Scientist: The target is a response regulatory domain-containing protein from a Desulfobacteraceae bacterium.

Target sequence: MQDRKSGGHTKKILVVDDQRSQLKLMKQMLKKIGYMAVTVDSAEEAEYILRGEESFLMIITDLKMPWLDGLSFCKKAKIIDPNLKIFALSGFLYDFEMNELEDAGFDGIYEKPINKAQLVEMLNVGIEKSKT

Starting minibinder: SEEERKRRRAREALRKMKELQREADRLMRAPDVAPARLREVFYQMQDQIAALNENGAEKEADESIAAAREYKEKMKKKEEAQKRRAAQ

All structures and binding outcomes here are computed, not measured.

What does the binder swap K76R do?

Colleague: By the score, it ties with the starting design, which remains our template, the best so far. Either long, positive side chain rests against the target's Y94 from binder helix 3.

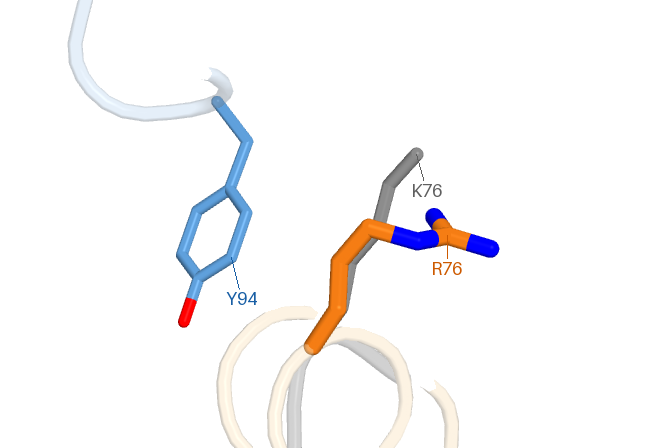
K76R beside target Y94, with the old side chain gray, the new one orange and target residues blue. In every panel, a dashed line is a polar contact in that particular model; the text counts only contacts that most of the models share.

Scientist: What about E79L, further along that helix?

Colleague: That candidate is inferior by the score. Glutamate lies against the target's Y94, whereas leucine finds no lasting partner. Binder K72 also loses its salt bridge to target E111, and new hydrogen bonds elsewhere apparently do not compensate.

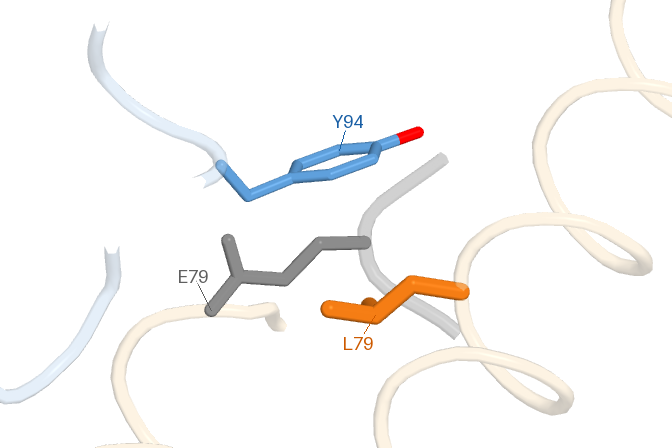
E79L with target Y94.

Scientist: And Q46Y, in helix 2?

Colleague: It also scores as inferior. Tyrosine keeps glutamine's contacts with the target's Q22 and K112 and adds L25 and P113. However, binder F42 leaves target G91, and the salt bridge to target E111 breaks. The ring may gain its contacts by unsettling its neighbors.

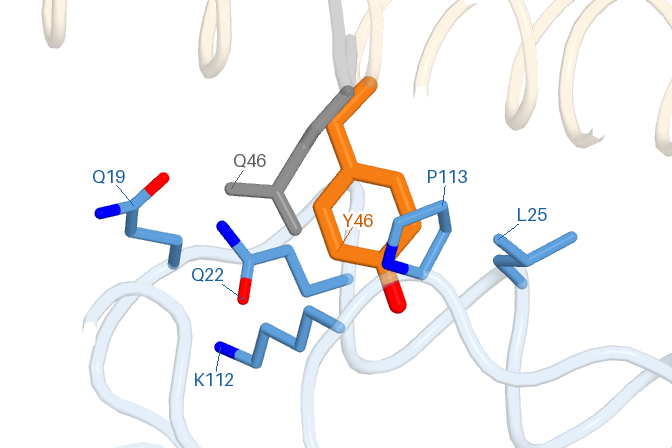
Q46Y among target Q19, Q22, L25, K112 and P113.

Scientist: How does R39L+I49D+K72Y fare?

Colleague: It is far inferior by the score, with no reliable bound arrangement. The swaps remove the charges that pair with the target's D95 and E111, and put an acid where isoleucine meets target P113. Any of these could be responsible.

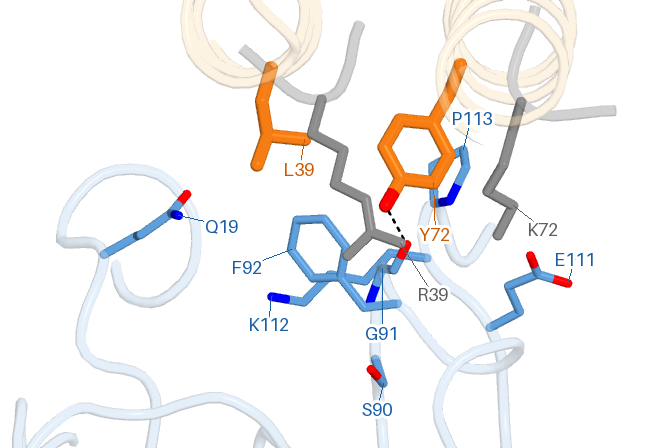
K72Y and R39L near target G91, F92, E111, K112 and P113.

Scientist: What happens with E54D+I65R+M75F?

Colleague: The score puts it far below the template, and its placement is uncertain. The original residues touch the target's Q28, P113 and N115, and F92, respectively. Replacing a nonpolar contact with arginine could be costly, but the three effects cannot be separated.

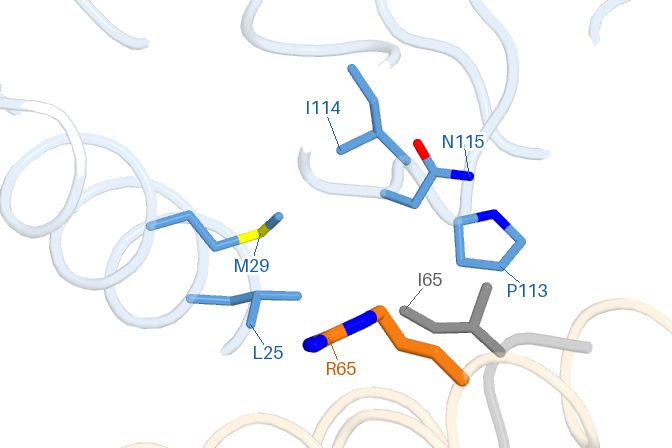
I65R near target L25, M29, P113, I114 and N115.

Scientist: And M75I alone?

Colleague: This candidate is superior by the score and becomes the template. Isoleucine, like methionine, sits against the target's F92. Binder K72 now touches that ring too and hydrogen-bonds to the backbone of target G91, although contacts from binder F42 to G91 and binder Y43 to target Q19 disappear. A shorter, branched side chain may leave K72 room to settle.

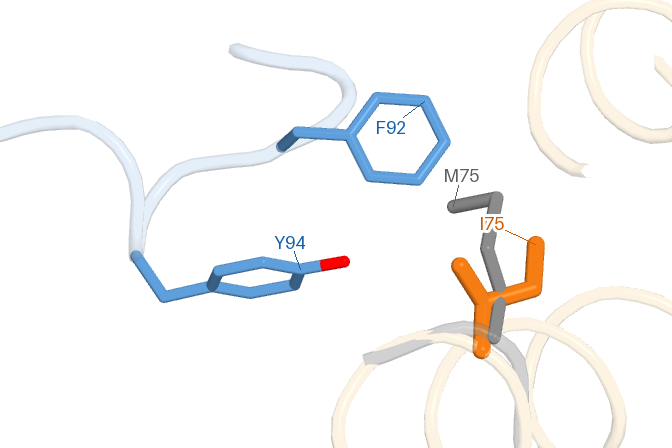
M75I beside target F92 and Y94.

Scientist: What does E54A change in that template?

Colleague: The score is essentially level, so we keep glutamate. It leans on the target's Q28, while alanine only grazes K24 and Q28 there. That contact seems to contribute little.

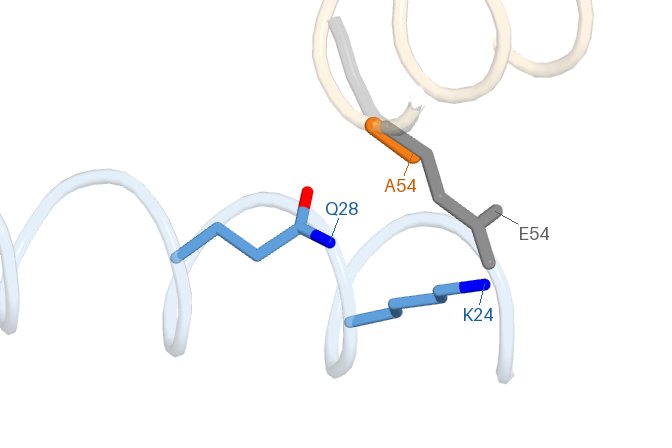
E54A with target K24 and Q28.

Scientist: How about R39Y, in helix 2?

Colleague: It comes out far inferior by the score, and the complex cannot be placed with confidence. Arginine lies against the target's F92 and forms a salt bridge with D95, despite the target's positive K64 nearby. Tyrosine cannot supply that charge, which may explain the drop, though its shape could also matter.

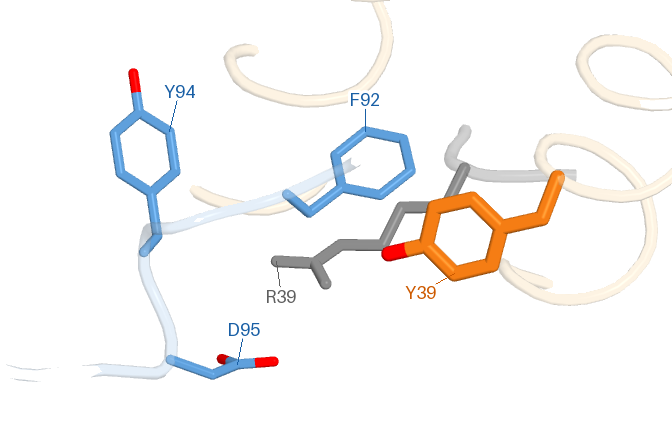
R39Y near target F92, Y94 and D95.

Scientist: What does Q46W give?

Colleague: A far inferior candidate by the score. In this template, glutamine hydrogen-bonds to the target's Q22 and touches K112. Tryptophan keeps K112 but trades Q22 for Q19. Its double ring is probably too bulky to sit where glutamine does.

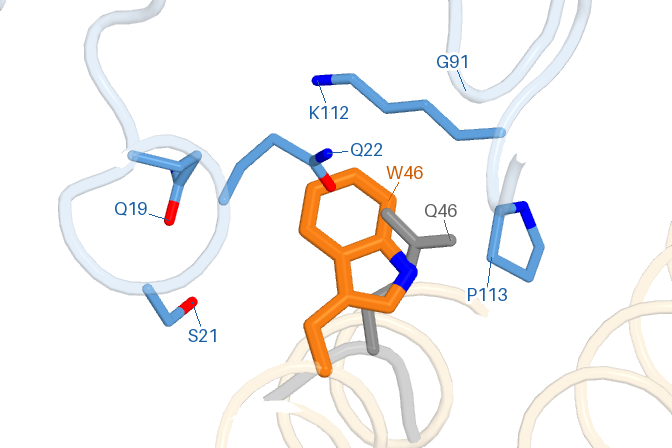
Q46W among target Q19, S21, Q22, G91, K112 and P113.

Scientist: And A68E, in helix 3?

Colleague: By the score, it is inferior by a wide margin. Both residues touch the target's P113, but with glutamate, binder F42 loses that proline, and binder K72 and I75 lose target F92. A larger, charged side chain plausibly disrupts a snug nonpolar patch.

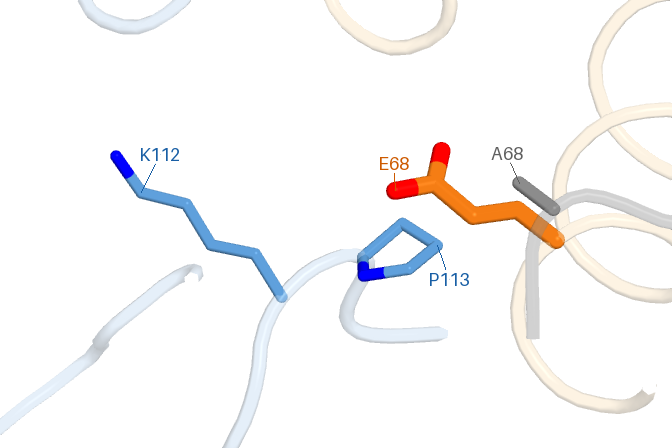
A68E beside target K112 and P113.

Scientist: Where does Q46F+K76P+E79G land?

Colleague: Far below the template by the score. Phenylalanine reaches the target's P113 but gives up Q22. Proline scarcely meets target Y94, and glycine loses the hydrogen bond that glutamate makes to it here. Proline and glycine also tend to destabilize helices, so there are several possible causes.

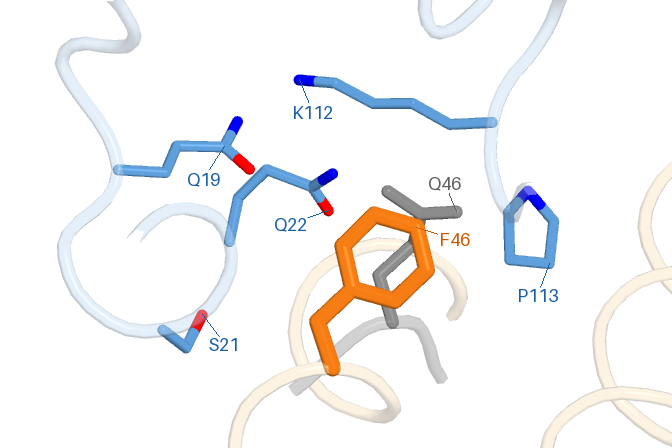
Q46F with target Q19, S21, Q22, K112 and P113.

Scientist: What about F42M+A50F+K72W?

Colleague: It scores as far inferior, without a dependable binding geometry. In the template, F42 touches the target's F92 and P113, A50 sits against target S21, and K72 hydrogen-bonds to the backbone of target G91 and K112. Tryptophan is unlikely to reproduce those bonds, and phenylalanine may crowd S21, but no swap is isolated.

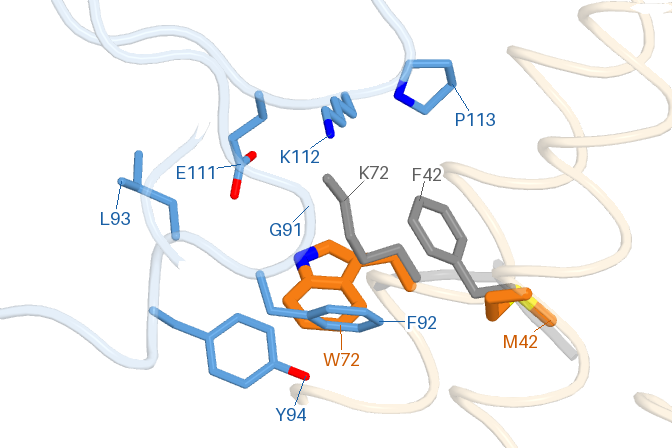
K72W and F42M laid onto the earlier design's pose, near target G91, F92, Y94, E111, K112 and P113.

Scientist: What comes of Q46L?

Colleague: The score rates it superior, making it the new template. Leucine keeps the contact with the target's K112, adds P113, and has a backbone hydrogen bond with Q22. Tyrosine also reaches P113 yet scores worse, so I infer that this site suits a moderate, nonpolar side chain better than a rigid ring.

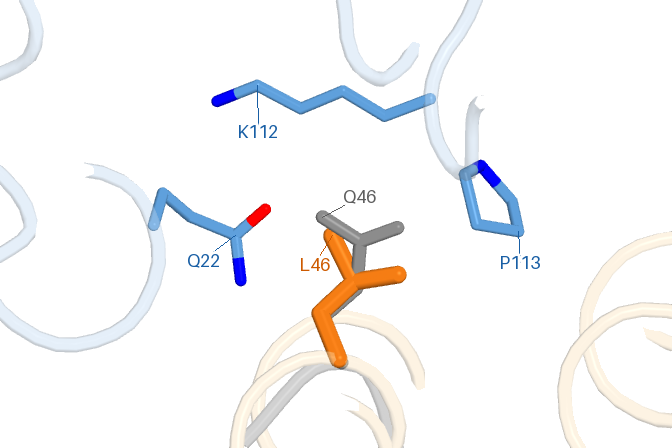
Q46L beside target Q22, K112 and P113.

Scientist: And F42Y+Y43F+K76P?

Colleague: That combination is far inferior by the score and yields no trustworthy complex. It adds a hydroxyl to the ring contacting the target's F92 and P113, removes one from another ring against F92, and puts proline in helix 3 opposite target Y94. A buried hydroxyl or a bent helix could each be at fault.

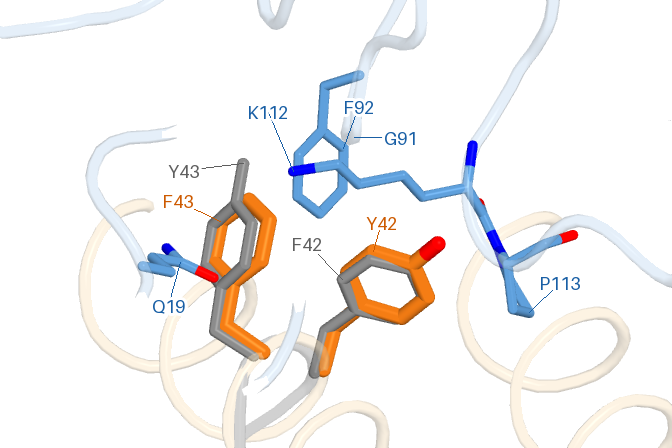
F42Y and Y43F laid onto the earlier design's pose, near target Q19, G91, F92, K112 and P113.

Scientist: How does K6E+A61M+K76R compare?

Colleague: It is superior by the score, and all three swaps enter the template. Position 6, in helix 1, makes no stable target contact either way. Methionine just brushes the target's L25 and M29, where alanine has no regular partner, and arginine keeps the contact with target Y94. K76R alone is neutral in the starting design, and these contacts do not clearly explain the gain.

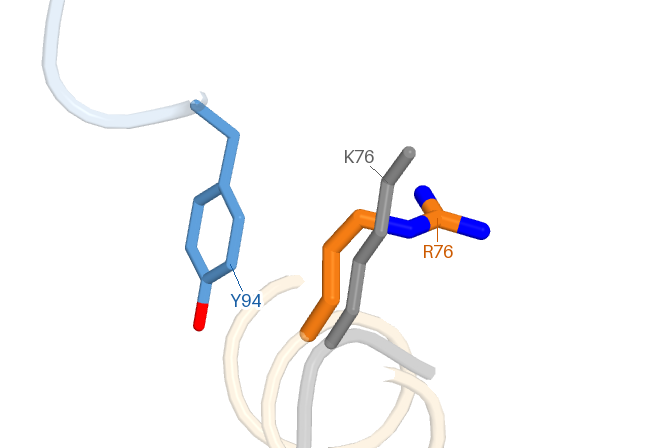
K76R with target Y94.

Scientist: What about L46Y+D47H+R76Y?

Colleague: The result is far inferior by the score. Tyrosine 46 adds the target's L25, histidine loses aspartate's hydrogen bond to target S21, and tyrosine 76 still meets target Y94. Binder F42, A50 and A68 each lose a contact. This fits crowding at position 46, though the other swaps may contribute.

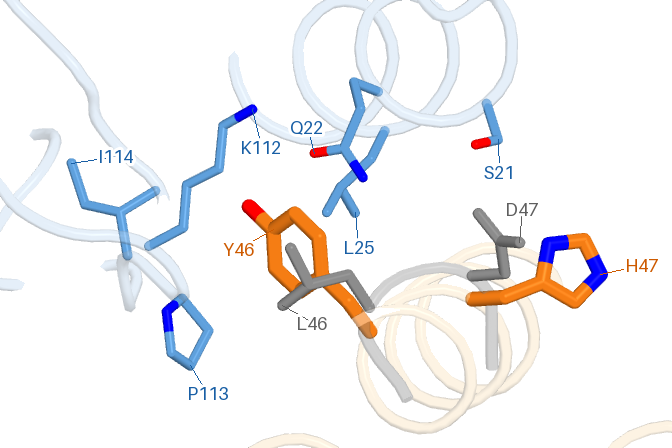
L46Y and D47H near target S21, Q22, L25, K112, P113 and I114.

Scientist: And Y43E?

Colleague: The score hardly moves, and the template stays. Tyrosine rests on the target's F92, while glutamate only skims it, and binder I75 loses F92 as well. The tyrosine ring appears dispensable.

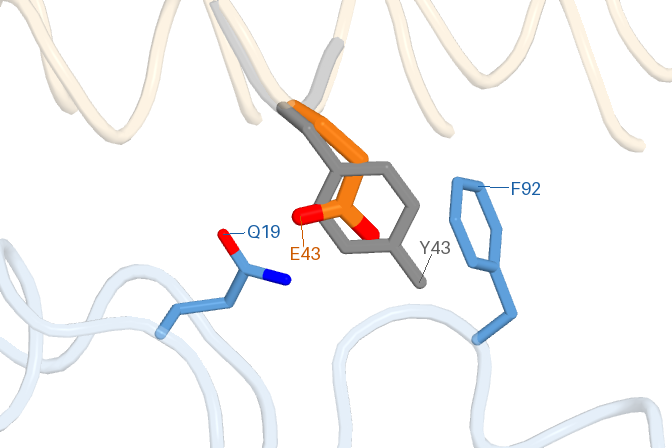
Y43E near target Q19 and F92.

Scientist: What does D47S do?

Colleague: It is on a par by the score, so aspartate stays. Serine preserves the hydrogen bond to the target's S21, suggesting that a negative charge is unnecessary here.

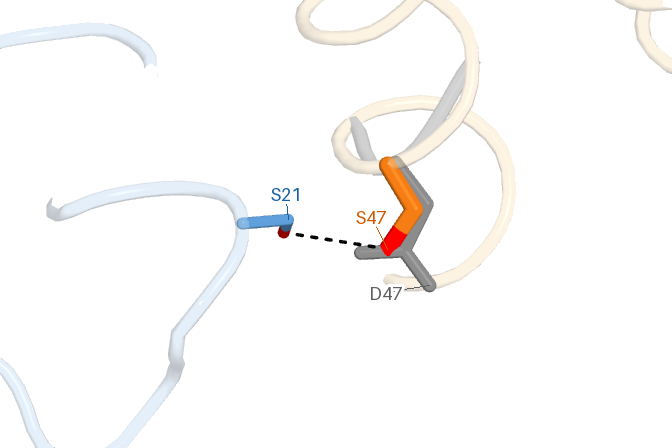
D47S beside target S21.

Scientist: Which design is best overall?

Colleague: The template carrying K6E+Q46L+A61M+M75I+K76R. It is far superior to the start by the score, with a confidently predicted interface.

Its sequence is: SEEERERRRAREALRKMKELQREADRLMRAPDVAPARLREVFYQMLDQIAALNENGAEKEMDESIAAAREYKEKIRKKEEAQKRRAAQ

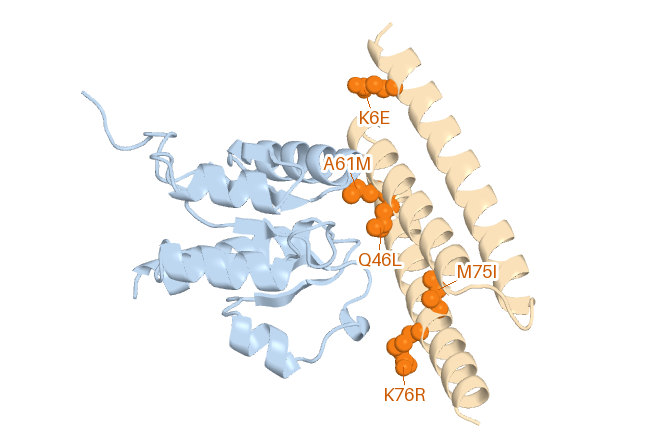
The whole final complex, with the target pale blue, the binder pale orange and side chains that differ from the start as orange spheres.

Scientist: So what does this target want from a binder?

Colleague: The predictions favor close nonpolar contact with the target's F92 and P113 from binder helices 2 and 3. Single swaps support leucine at 46, isoleucine at 75 and a small alanine at 68. Binder F42, I49 and I65 also cover this patch, though they are only changed in combinations.

Around it, the predictions favor keeping binder R39 opposite target D95 and binder E79 beside target Y94, which accepts lysine or arginine at binder position 76. Binder K72 and R69 hydrogen-bond to the target's backbone and reach its E111 and Q118, respectively, although neither is tested alone. Positions 43 and 54 look tolerant, and 47 accepts either small hydrogen-bonding residue tried.

The predictions argue against aromatic rings at 46, tyrosine at 39, glutamate at 68, leucine at 79 and, less certainly, proline in helix 3. Extra contacts help little if they come at the expense of the surrounding fit.